A lysine near the end of the last helix was the most distinctive residue of this site, a positive charge among glutamates and hydrophobic side chains. The target was a C_GCAxxG_C_C family protein from Desulfuribacillus, possibly a single domain of it, and the binder was a nanobody. Nothing was measured experimentally; all structures and binding effects were computational predictions.

Target sequence: METVTTAEVAKDKAMEAFKQKSNCCESMIRTSIELLELPIPPEVVNMGRFFQKGVAGSGCVCGALAGGMMILGYVLHDHPRGLEAAKKFEQGFREQNSSTCCRVIHKKQGMLNKITGSGCCSLTGNSAELLFSIIEEYKGE

Starting nanobody: QVQLQESGGGLVQAGGSLRLSCAVSGIRAGFANMYWYRQAPGKQRELVAIIYFVDITEYADSAKGRFTISRDNTKNTVYLQMDNLKPEDTAVYYCNARYLGKEYWGQGTQVTVSS

Structure prediction before any mutation:
């Protein structure tokens, strides 16, 4: 039986939102609201506005991580293992990107870009994929 | 392939109770927004109850206080508990799922409430 995984759809949608000028935090929030049809106003995406290139542009913490964490808080706030899910997201993000700070990640990706061509759009997509895989794991309990 | 199969309908006297079930396959009901609708003879289909992905519930005014929507993720099944039934509740009841921007419908189950 072929089923479309939520994580695969979330990856593509988050990358599309990023290409359409959402920052990575906004992209994570927008993707979640739209795919899960959350009963919250679409203006909530604006909460991600000042996480471009970290908190207030400070270079840390990455907006994709921050946005995903806010979604986890909304989705899993009453889950008895919600903090475990949050730690799994942070740890998985760090494993994928070597750091939680945009400045560090961008610097490493910039060097790697000359070799491989990776970028922030890909980071945002991978972060959404990770986020939704964790949500699916913990909401399915 | 996504399928929704309703069951639990039937004939019941006014004041009685029924529990409808919606067995879901092909998607995880706990990862979808799930809906019950009903359509009475000669009337338009109307929303009865919602359980959102985040387990927030909403009810039509006609159902509040009498109907309860719930979900059992281990059985991938959504329920509608209907108490204190009235003849006005007679309708075909439909399960509906919205999942990743797509909408799925069941075939419906008949509920008939006699006076």
């Amino acid at each position: 039986m072929e089923t479309v995984t939520t994580a695969e759809v979330a990856k593509d949608k988050a990358m599309e939102a990023f290409k359409q000028k959402s920052n990575c935090c906004e992209s994570m929030i927008r993707t979640s609201i739209e795919l899960l049809e959350l009963p919250i106003p679409p203006e909530v995406v604006n909460m991600g506005r000042f996480f471009q290139k970290g908190v207030a542009g400070s270079g840390c913490v990455c907006g994709a991580l921050a946005g995903g964490m806010m979604i986890l808080g909304y989705v899993l706030h009453d889950h008895p293992r919600g903090l475990e899910a949050a730690k799994k997201f942070e740890q998985g993000f760090r494993e994928q990107n070597s750091s939680t700070c945009c400045r560090v990640i961008h610097k490493k990706q910039g060097m790697l870009n000359k070799i491989t061509g990776s970028g922030c759009c890909s980071l945002t997509g991978n972060s959404a994929e990770l986020l939704f895989s964790i949500i699916e794991e913990y909401k399915g309990e | 392939q996504v399928q929704l199969q309703e069951s639990g309908g039937g004939l019941v006297q006014a004041g009685g109770s029924l529990r409808l079930s919606c067995a879901v396959s092909g998607i995880r009901a706990g990862f979808a927004n799930m809906y019950w609708y009903r359509q009475a003879p000669g009337k338009q289909r109307e929303l009865v109850a919602i359980i959102y992905f985040v387990d927030i519930t909403e009810y039509a005014d006609s159902a509040k206080g009498r109907f309860t929507i719930s979900r059992d993720n281990t059985k991938n099944t959504v329920y509608l508990q209907m108490d204190n039934l009235k003849p006005e509740d007679t309708a075909v009841y439909y399960c509906n799922a919205r999942y990743l921007g797509k909408e799925y419908w069941g075939q419906g189950t008949q509920v008939t409430v006699s006076s």

Numbering ran sequentially along each chain, without an antibody scheme. Each variant was built on the incumbent, the best design up to that point, and compared with it.

The first substitution was Gly101 to Phe in the binder's CDR3, where the glycine grazed target Leu35 and Glu37. The variant was predicted to be worse than the starting design and was dropped. It had no reliable pose, so a clash from the rigid ring was only a guess.

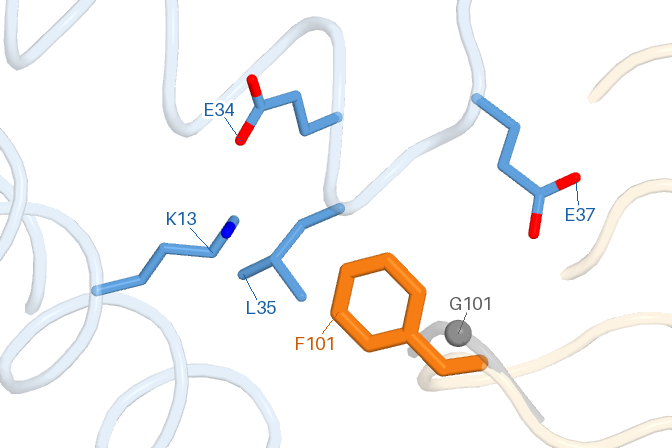
Gly101 to Phe near target Leu35 and Glu37, with the old side chain gray, the new one orange and target residues blue. Each close-up shows one of several predicted models, with close polar atoms joined by dashes; the description keeps to bonds found in a majority of the models.

The next variant combined Arg28 to Tyr and Gly30 to Glu in CDR1 with Tyr52 to Met in CDR2. Arg28 had hydrogen-bonded to the backbone of target Glu136 and leaned on Gly140, Gly30 had brushed target Lys139, and Tyr52 had rested on target Pro39. Predicted binding diminished, and all three were discarded. The complex could not be placed with confidence, and no single substitution could be blamed.

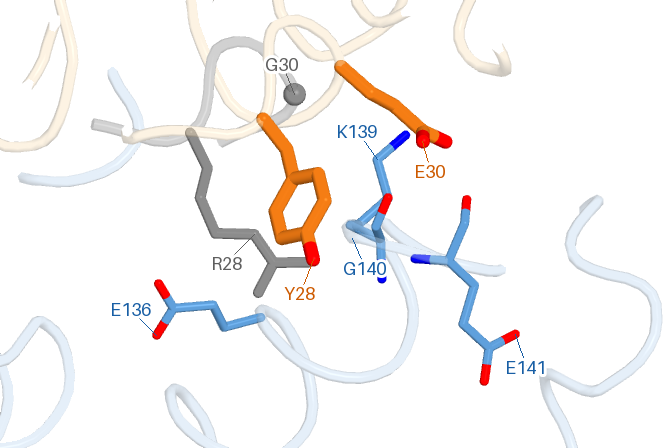
Arg28 to Tyr and Gly30 to Glu beside target Glu136, Lys139 and Gly140.

Phe53 to Val, in CDR2, removed a ring that lay against target Leu36, Val75, Ile135 and Lys139. This appeared to improve predicted binding, and the variant became the incumbent. Valine kept the position's backbone hydrogen bond to Lys139 but gave up the ring's packing, and binder Arg28 lost its bond to Glu136. The contacts did not explain the gain, though the ring may have been crowded.

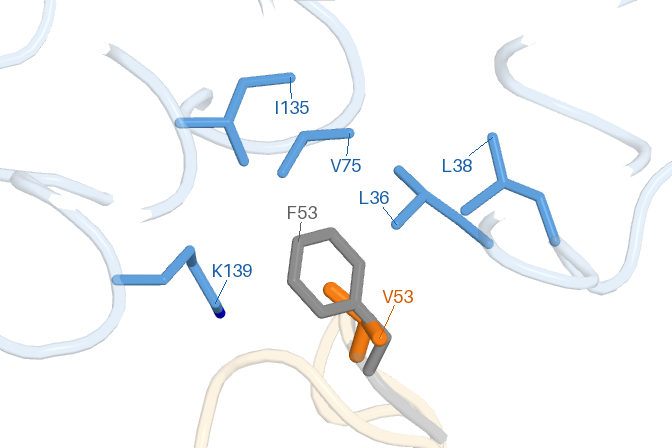
Phe53 to Val among target Leu36, Val75, Ile135 and Lys139.

Tyr52 to Ile exchanged the ring on target Pro39 for a branched aliphatic group. In the model, binding moved sharply downward, and tyrosine stayed. No convincing pose emerged. Proline stacks well on aromatic faces, and isoleucine presumably could not supply that flat surface.

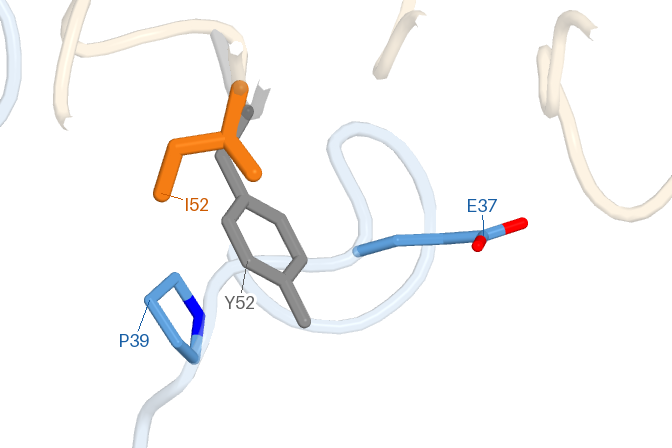
Tyr52 to Ile next to target Glu37 and Pro39.

Tyr52 to Phe took only the hydroxyl from the residue covering target Pro39. The predicted interface was about equal to the incumbent's, so tyrosine was retained. Phenylalanine sat on the proline too, suggesting that the ring mattered and the hydroxyl added little.

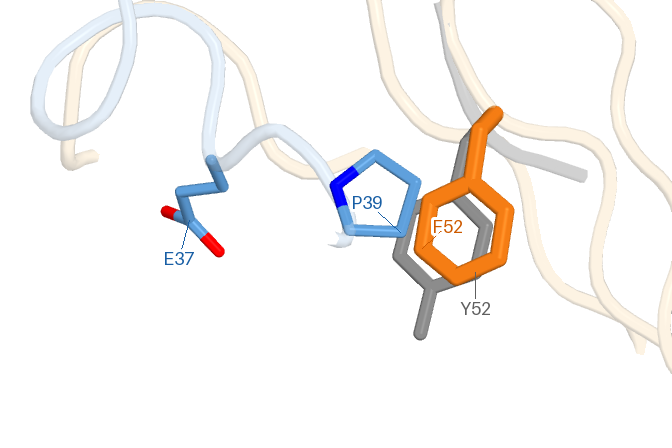
Tyr52 to Phe alongside target Glu37 and Pro39.

Val53 to Gln put a longer, polar side chain on the residue whose backbone bonded to target Lys139. The likely effect was much weaker predicted binding, and valine remained. The pose became uncertain; an amide probably fitted poorly among target Leu36, Leu38 and Val75, whose side chains offer no hydrogen-bonding partners.

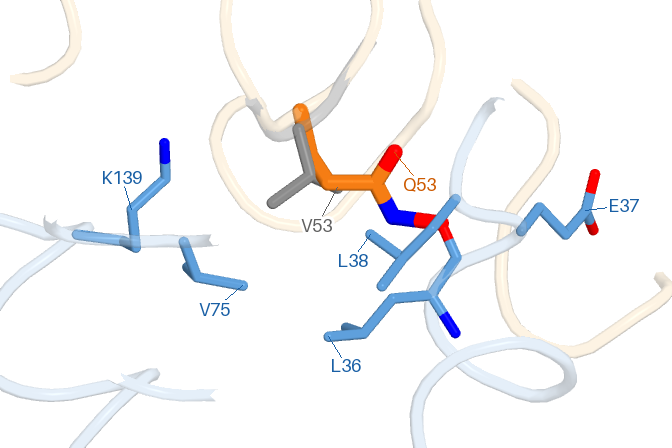
Val53 to Gln near target Leu36, Leu38, Val75 and Lys139.

Tyr52 to Asp replaced the ring over target Pro39 with a short acid. Against the incumbent, this was computed to be far worse and was rejected. No dependable complex was obtained. Aspartate lacked an aromatic face, as isoleucine had, and may also have been repelled by target Glu37.

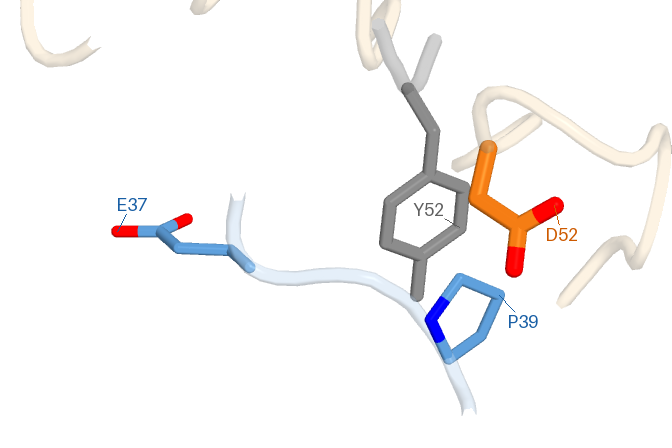
Tyr52 to Asp close to target Glu37 and Pro39.

Phe31 to Met altered a CDR1 residue that touched target Thr6, Leu36, Phe132, Ile135 and Glu136. The mutant showed enhanced predicted binding and took over as incumbent. Methionine held Thr6, Ile135 and Glu136, released Leu36 and Phe132, and reached Lys139. Binder Arg28 regained its bond to Glu136, while framework Asn73 and Thr74 met target Lys139 and Glu141, respectively. A flexible side chain may have let the nanobody settle closer to the last helix.

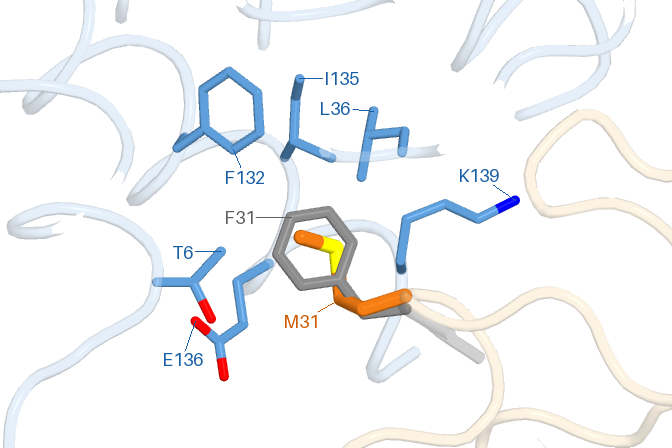
Phe31 to Met amid target Thr6, Phe132, Ile135, Glu136 and Lys139.

Val53 to Ser shrank a residue that by now touched target Leu36 as well as bonding to Lys139. It appeared to impair predicted binding and was not kept. The backbone bond survived, but the Leu36 contact went, along with binder Asp55's salt bridge to Lys139 and binder Thr74's contact with Glu141. Taken with phenylalanine and glutamine, this suggested that a compact hydrophobic group seated CDR2 best.

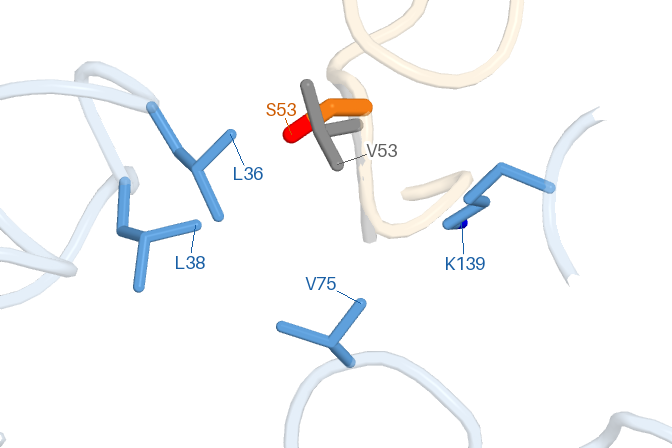
Val53 to Ser beside target Leu36, Val75 and Lys139.

Asn33 to Leu, in CDR1, replaced an amide that hydrogen-bonded to the backbone of target Glu37. Modelled binding fell steeply, and asparagine stayed. There was no trustworthy pose. Leucine is similar in shape but cannot make that bond, and probably left a polar backbone group covered without a partner.

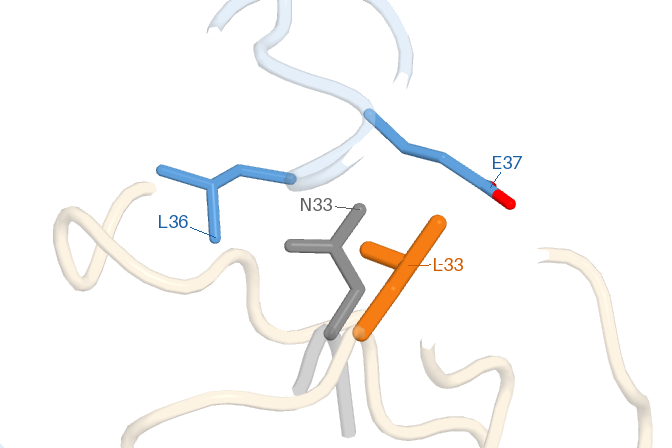
Asn33 to Leu by target Leu36 and Glu37.

Gly101 to Leu added a side chain where the binder only skimmed target Glu37. The interface was predicted to be better than the incumbent's, and leucine was carried forward. It packed against target Leu35 and Glu37, apparently covering surface that glycine had left bare.

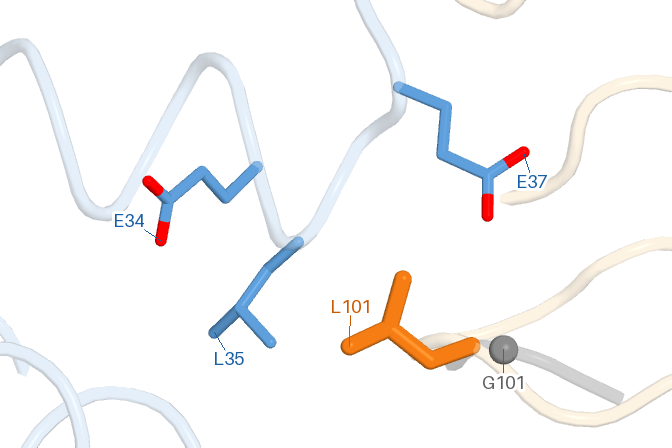
Gly101 to Leu near target Glu34, Leu35 and Glu37.

Leu100 to Met changed the neighbouring CDR3 residue, then resting on target Thr6 and Val9. The expected effect was stronger binding, and this became the incumbent. Methionine kept those contacts and extended to Leu35 and Phe132. Binder Met31 also picked up Phe132 and renewed its contact with Thr6, although Arg28 stopped packing on Glu136. The longer, unbranched chain probably filled this hydrophobic patch more completely.

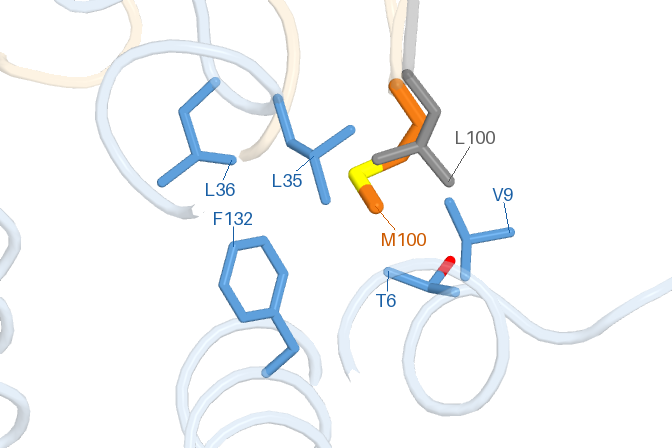
Leu100 to Met among target Thr6, Val9, Leu35 and Phe132.

Leu101 to Phe enlarged the residue lying on target Leu35 and Glu37. Relative to the incumbent, the prediction was worse, so leucine stayed. The ring touched Lys13, Glu34 and Leu35 but left Glu37. Binder Arg28 packed on Glu136 again, but both methionines lost Phe132 and binder Arg98 no longer packed on Glu37. The ring seemed to displace its neighbours, consistent with phenylalanine's earlier showing here.

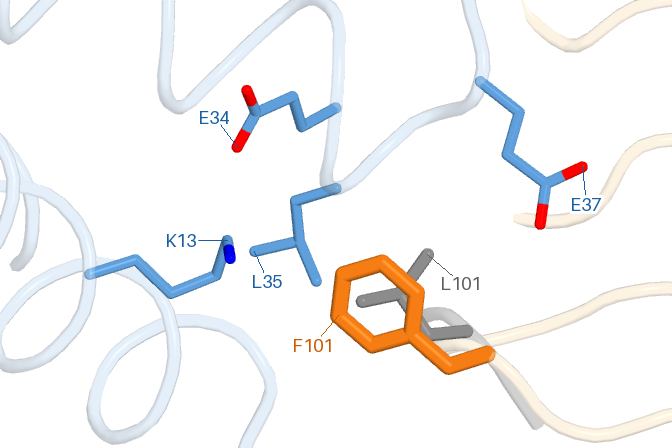
Leu101 to Phe near target Lys13, Glu34, Leu35 and Glu37.

Arg28 to Ile removed a charged side chain that bonded to the backbone of target Glu136 and lay along Lys139 and Gly140. Predicted binding was essentially preserved, and the incumbent was unchanged. Isoleucine simply packed on Glu136, which implied that arginine's charge and hydrogen bond were replaceable.

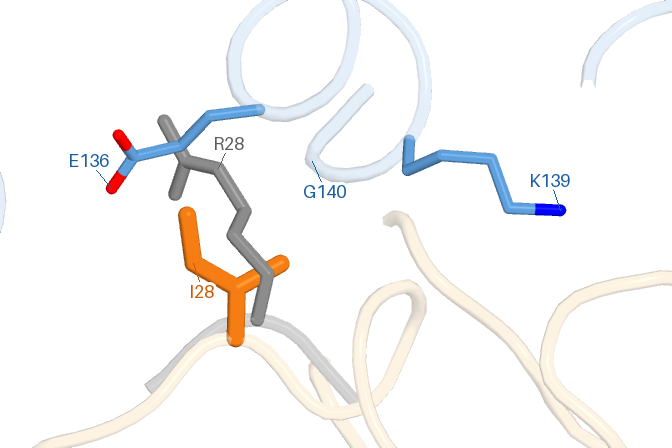
Arg28 to Ile beside target Glu136, Lys139 and Gly140.

Met31 to Leu introduced a branch into the side chain contacting target Thr6, Phe132, Ile135, Glu136 and Lys139. It appeared to weaken modelled binding and was set aside. Leucine kept Thr6 and Glu136 and gained Leu36, and binder Arg28 packed on Glu136, but Phe132, Ile135 and Lys139 slipped out of the leucine's reach. Methionine's length and flexibility seemed to follow the helix better than either leucine or phenylalanine.

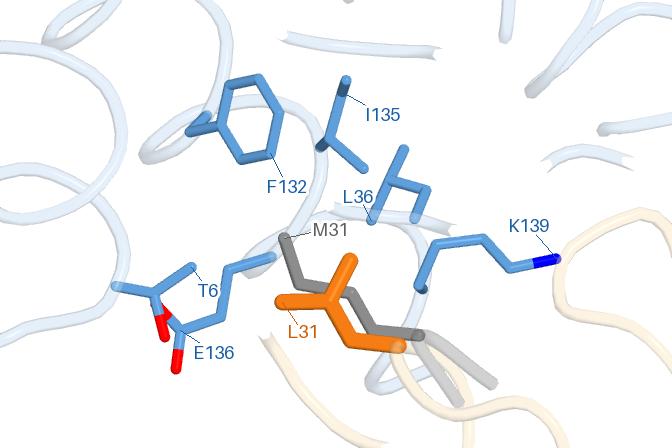
Met31 to Leu amid target Thr6, Leu36, Phe132, Ile135 and Glu136.

Another variant joined Arg28 to Thr, Thr57 to Ile and Tyr99 to His. Arg28 still engaged target Glu136, Lys139 and Gly140, Thr57 in CDR2 had no steady target contact, and Tyr99 in CDR3 hydrogen-bonded to target Thr6. According to the model, binding moved upward, and all three were kept. Thr28 packed on Glu136 and hydrogen-bonded to it, Ile57 made no lasting contact, and His99 only grazed Thr6. The threonine's bond was a plausible contributor, but none of the three was tried alone.

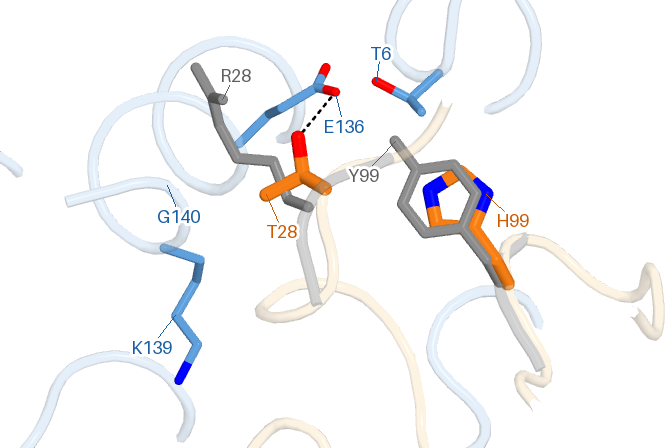
Arg28 to Thr and Tyr99 to His, with target Thr6, Glu136, Lys139 and Gly140.

That variant was the best overall, with a confidently modelled interface and predicted binding far better than at the start. It carried Thr28, Met31, Val53, Ile57, His99, Met100 and Leu101.

Final nanobody: QVQLQESGGGLVQAGGSLRLSCAVSGITAGMANMYWYRQAPGKQRELVAIIYVVDIIEYADSAKGRFTISRDNTKNTVYLQMDNLKPEDTAVYYCNARHMLKEYWGQGTQVTVSS

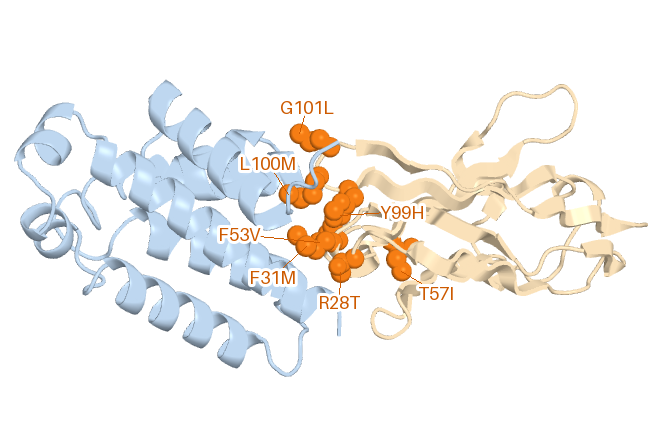
The whole final complex, with the target pale blue, the binder pale orange and side chains that differ from the start as orange spheres.

The predictions favored flexible aliphatic side chains on the target's hydrophobic helical surface: methionine at binder position 31 against Phe132 and Ile135, methionine at 100 against Thr6, Val9, Leu35 and Phe132, and leucine at 101 on Leu35 and Glu37. Target Pro39 was best served by an aromatic ring at binder 52, and binder 53 by a small hydrophobe, its backbone bonded to target Lys139.

Among the polar contacts, the models favored keeping binder Asn33 on the backbone of target Glu37, while binder 28 tolerated isoleucine or threonine beside Glu136. The binder's salt bridges, Asp55 to Lys139 and Arg98 to Glu37, and the packing of its Val54 on Pro39, Tyr74 and Val75 were present at both start and finish, but those residues were never varied. The choices to avoid, on these predictions, were phenylalanine at 31, 53 or 101, leucine at 31 or 33, polar side chains at 53, and loss of the ring at 52.